A tryptophan stands out on this largely helical face of the CI repressor from Marinomonas, with an isoleucine nearby and histidines and small polar side chains around them. The binder, an 83-residue minibinder, lies across it with helices 1 and 3. All structures and binding effects here are computed rather than measured, and may be mistaken.

Target: MSAIAKAVEVVGSQTGLAKILGVNQSHVWNWLHIHHRCPAKYIRLTALATKGEVSETELLIDHEIARQ

Starting binder: DEYREGLRNIEEQIKEVREESESPRILALADRLERKYRRVKAMVEAGEPEEKYKGLWKELQRFFRIVWELYEEEMEERRRRQQ

Structure prediction before any mutation:
Amino acid sequence: MSAIAKAVEVVGSQTGLAKILGVNQSHVWNWLHIHHRCPAKYIRLTALATKGEVSETELLIDHEIARQ
Amino acid sequence: DEYREGLRNIEEQIKEVREESESPRILALADRLERKYRRVKAMVEAGEPEEKYKGLWKELQRFFRIVWELYEEEMEERRRRQQ
């Protein structure tokens, strides 16, 4: 399970995470299903949204996996 | 289900591209994307077996990614010009 997927699960929903970040829910859907990672711009805020349950490092690792 | 959720999200983003893009080339790509989207949507709504559309679904997602990345680059460039 990707770190972005774990983050959505911890926050509770794609819509919930989207509201916290100030983005459209469909953009979070892209991160989960199209890119399989959180964009670098939002990594710190996403980690904060999970209250640290998903770290910035874990979200960065998604980028390495997505490149493969 | 996964396909219906994905189709809904892609449709919303096609609408965004059509409403916001100022690029004739991106708008033309959005038209092609819409046609691919409608084909997969019709098969899903008709209850076709997954085997018949799963490849088309992957093709749709790949094309969507290309168009969306171009659109995001356009929007980022416009944002920079306004700063």

Each mutant is compared with the baseline, the best design so far. Edits always refer to the binder.

The first mutant is N9F+W68Q. N9 hydrogen-bonds to target Q25 and rests against S26 and W29, while W68 lies on target H27. Introduced into the baseline, the pair produces a large predicted loss in binding. No reliable pose emerges, and either lost set of contacts could be responsible.

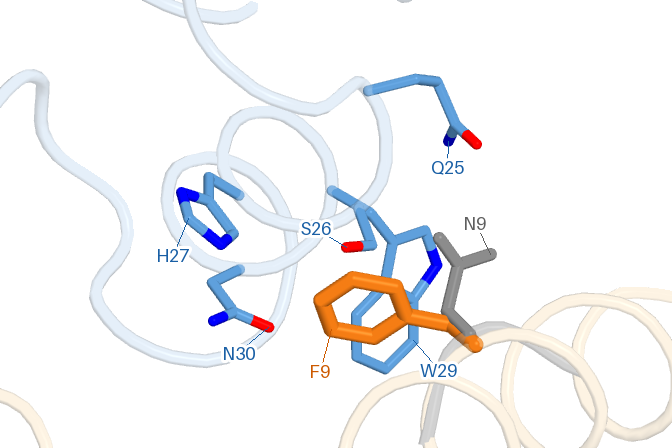
N9F laid onto the baseline pose near target Q25, S26 and W29, with the old side chain gray, the new orange and the target blue. Here and below, any dashes link polar atoms that lie close in one sampled model; the text goes by what most predictions agree on, which may be fewer bonds.

Q61L+F64M changes two helix 3 residues that touch target I34, with F64 also reaching N30. This variant should bind about as well as the baseline, which stays. Both new side chains still meet I34, though the N30 contact goes, suggesting that aliphatic groups can serve here too.

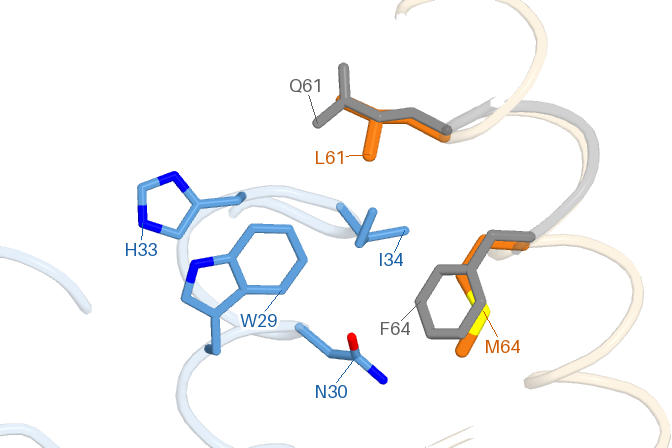
Q61L and F64M beside target N30 and I34.

G6I+I10M alters two helix 1 positions that only graze target W29. If these edits are introduced, binding is predicted to weaken. The complex cannot be placed with confidence; a branched side chain may crowd the space that glycine leaves beside the indole.

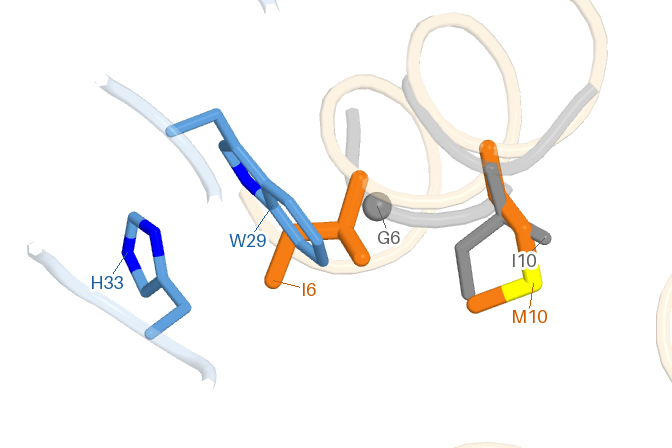
G6I and I10M laid onto the baseline pose near target W29 and H33.

E5L+E12H replaces E5, which hydrogen-bonds to target Q14 and leans on W29, and E12, which brushes target Q25 and S26. The computed verdict is greatly reduced binding. There is no dependable pose, but leucine cannot make the glutamate's hydrogen bond, a plausible cost.

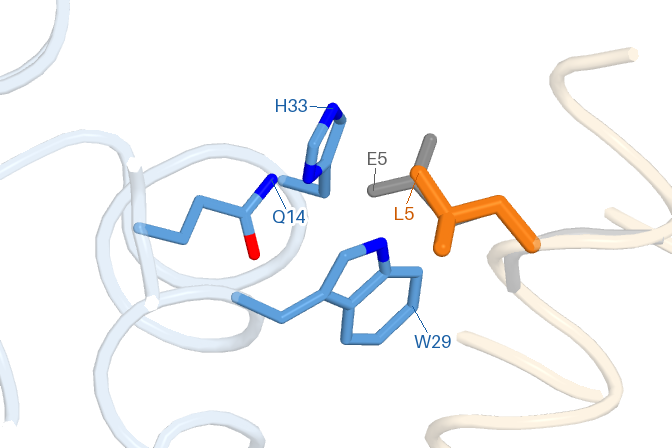
E5L laid onto the baseline pose near target Q14 and W29.

E5H+G6F+Q61V changes the binder's partner for target Q14, the glycine beside target W29 and a contact with target I34. In the baseline, these edits produce a large predicted loss in binding. The pose is uncertain; two added rings may be too much next to W29.

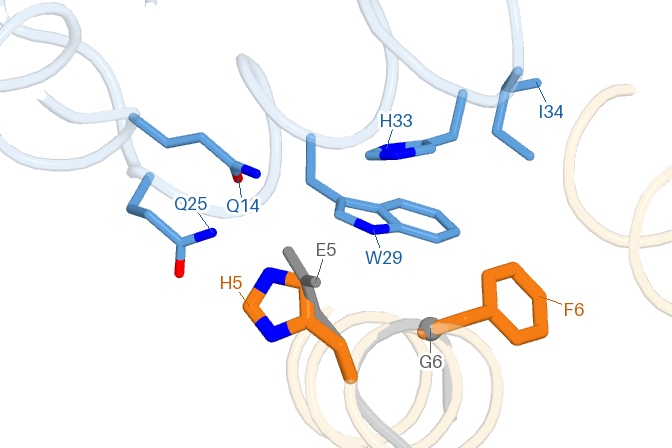
E5H and G6F laid onto the baseline pose near target Q14, W29 and H33.

E5D+G55D shortens the glutamate touching target Q14 and W29, and replaces a helix 3 glycine with no steady target contact. The variant should bind less tightly than the baseline. With no firm pose, I can only suggest that aspartate falls short of Q14.

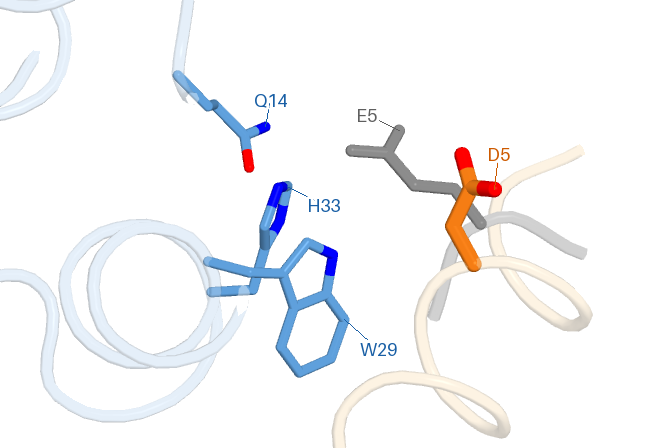
E5D beside target Q14, W29 and H33.

In Q13E+R65Y, the original glutamine hydrogen-bonds to target N30 and the backbone of S26, and the arginine lies against target I34 and H35. If both are replaced, binding is expected to weaken sharply. No clear pose results. Glutamate lacks the amide's hydrogen-bond donor, though the tyrosine could equally be at fault.

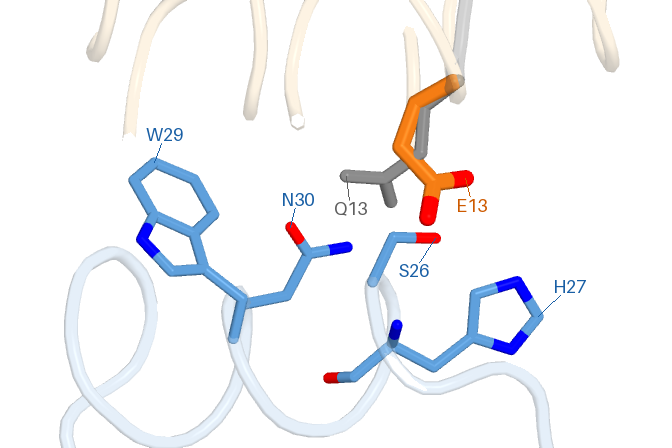
Q13E laid onto the baseline pose near target S26 and N30.

Q61W+W68T replaces the glutamine on target I34 and the tryptophan on target H27. The predicted verdict is improved binding, and this becomes the baseline. W61 spans target W29, H33 and I34, T68 meets I34, and binder F64 now reaches W29. On helix 1, E5 switches its hydrogen bond from target Q14 to W29, E16 settles against target H27, and N9 and Q13 ease off target S26. Broader nonpolar cover of W29 and I34 may explain the gain, though neither edit can claim it alone.

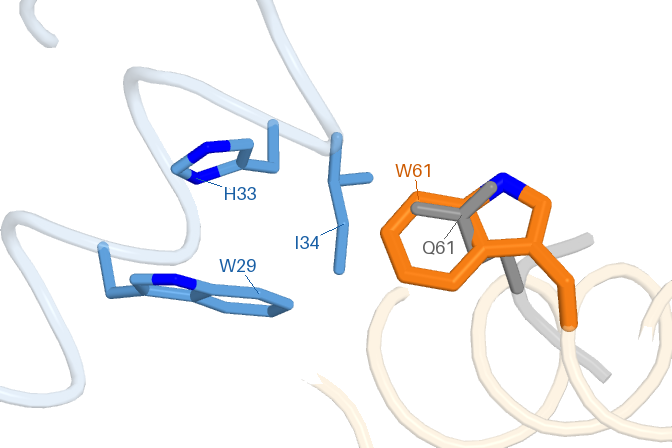
Q61W beside target W29, H33 and I34.

R8S+E16Y+R65Y replaces R8, which skims target Q25, E16, hydrogen-bonded to target H27, and R65, resting on target I34. Introduced into the new baseline, the trio produces a large computed loss in binding. The pose is unresolved; tyrosine may be a poor substitute for a carboxylate facing histidine.

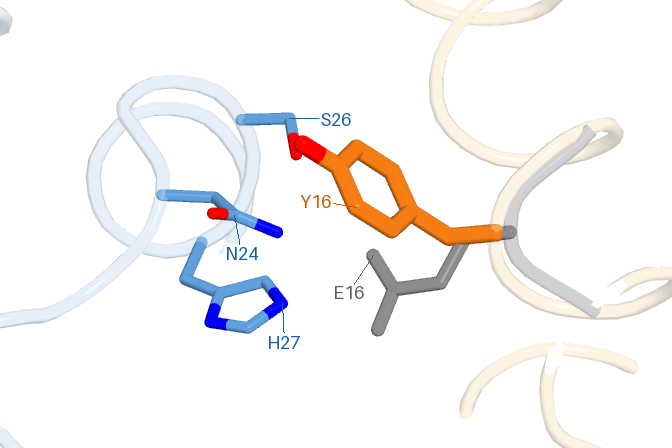
E16Y laid onto the baseline pose near target N24, S26 and H27.

G6I+E16N+E69H changes that same partner of target H27, along with two marginal contacts, G6 by target W29 and E69 by target I34 and H35. This variant should bind far less tightly than the baseline. No trustworthy contacts are available, but the shorter, neutral asparagine may miss H27.

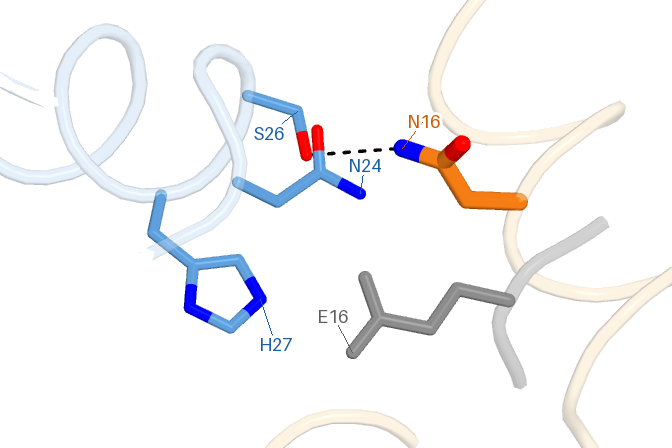
E16N beside target N24, S26 and H27.

Q13N+T68W shortens the amide bonded to target N30 and restores tryptophan where threonine touches target I34. If the pair is introduced, binding is predicted to weaken greatly. No convincing pose is found. Since W68 is accommodated in the starting design, the difficulty may lie in combining it with W61 or N13.

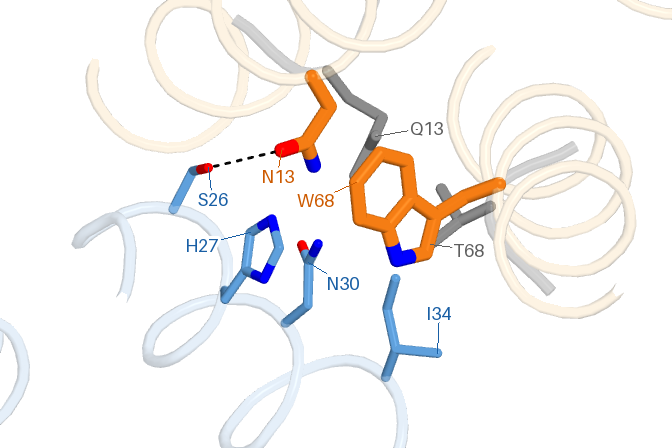
T68W and Q13N beside target H27, N30 and I34.

In N9I+E72L, the baseline's N9 rests on target W29, while its E72 lies against target H35 and hydrogen-bonds to it. The modelled verdict is much reduced binding. The geometry is uncertain, but both edits put hydrocarbon where a polar group may be needed.

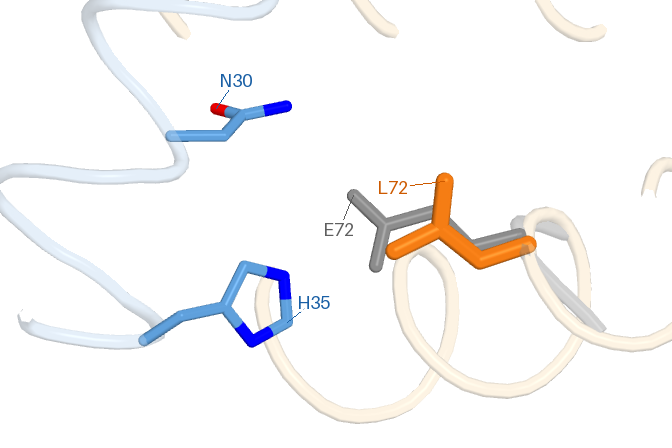
E72L laid onto the baseline pose near target N30 and H35.

W61A+R65H+E72V changes the tryptophan spanning target W29, H33 and I34, the arginine on I34 and the glutamate on H35. Made in the baseline, these edits produce a steep predicted loss in binding. No stable placement appears, perhaps because helix 3 gives up both packing surface and a hydrogen bond.

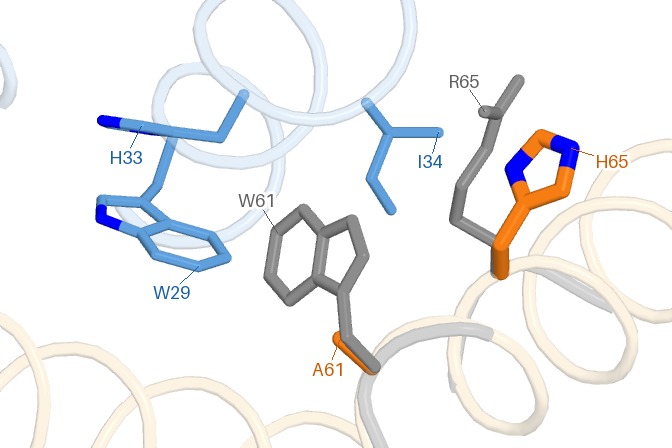
R65H and W61A laid onto the baseline pose near target W29, H33 and I34.

G6M+R65A+T68Q enlarges the glycine near target W29 and replaces two residues touching target I34. The variant should bind much more weakly than the baseline. Without a reliable pose the cause stays open, although alanine and a polar amide may leave I34 poorly covered.

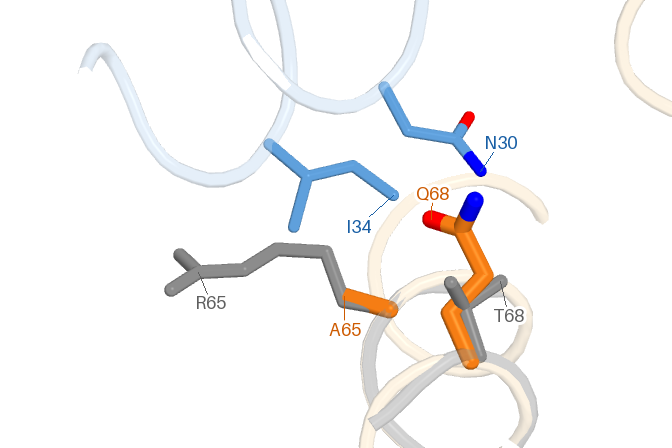
T68Q and R65A laid onto the baseline pose near target N30 and I34.

E5D+Q13F+E16D alters the helix 1 residues that hydrogen-bond to target W29, N30 and H27, respectively. With all three introduced, binding is expected to fall steeply. The pose is again doubtful. Shorter acids may not reach their partners, and a phenyl ring cannot replace the amide's bond.

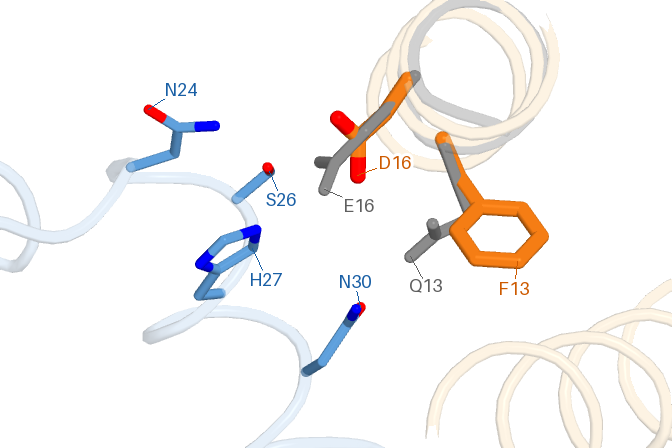
E16D and Q13F laid onto the baseline pose near target S26, H27 and N30.

Q13N+W61L+T68L changes the amide on target N30, the tryptophan across target W29, H33 and I34, and the threonine on I34. The predicted verdict is greatly improved binding, and the edits are kept. N13 holds the bond to N30, L61 only grazes W29 and I34, and L68 nestles against target N30, I34 and H35. Binder E5 returns its hydrogen bond to target Q14 and binder I10 meets W29, while binder F64 leaves W29 and binder E16 keeps only its hydrogen bond to H27. Q13N+T68W, which fares so poorly, differs only in having tryptophans at 61 and 68, so the leucines jointly make that difference, probably by fitting better around I34.

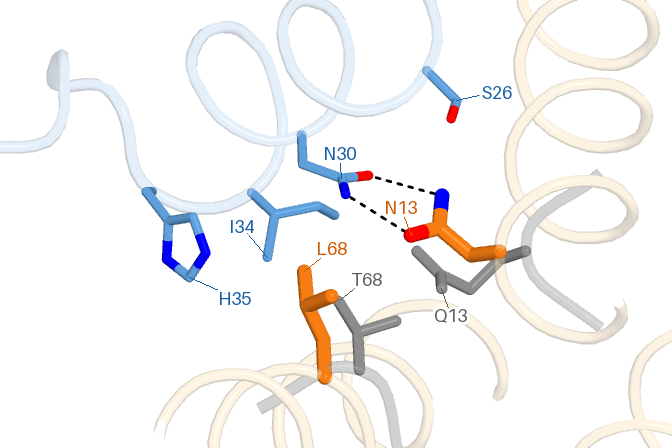
T68L and Q13N beside target N30, I34 and H35.

This last mutant is the best overall. It carries Q13N+Q61L+W68L relative to the start and is predicted to bind far better, with a confidently modelled interface.

Final binder: DEYREGLRNIEENIKEVREESESPRILALADRLERKYRRVKAMVEAGEPEEKYKGLWKELLRFFRIVLELYEEEMEERRRRQQ

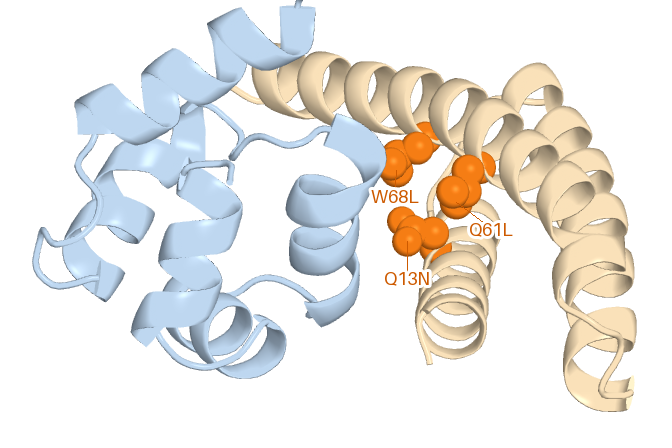
The final complex, with the target pale blue, the binder pale orange and side chains that differ from the start as orange spheres.

The predictions favor a binder that answers this target's polar residues with hydrogen bonds and surrounds its I34 with nonpolar surface. On helix 1, that means glutamate at 5 for target Q14, asparagine at 9 for Q25, an amide at 13 for N30 and glutamate at 16 for H27, with binder E5, N9 and I10 lying against target W29. On helix 3, F64, R65 and a leucine at 68 cover target I34, and glutamate at 72 pairs with target H35. Position 61 accepts glutamine, leucine or tryptophan depending on its neighbors, and methionine can serve at 64.

The predictions disfavor shortening those glutamates, making the hydrogen-bonding positions hydrophobic, adding bulk at binder G6, replacing R65, putting glutamine at 68, and having tryptophan at both 61 and 68. Each of these cautions comes from edits made in combination, so the overall pattern is firmer than any single assignment.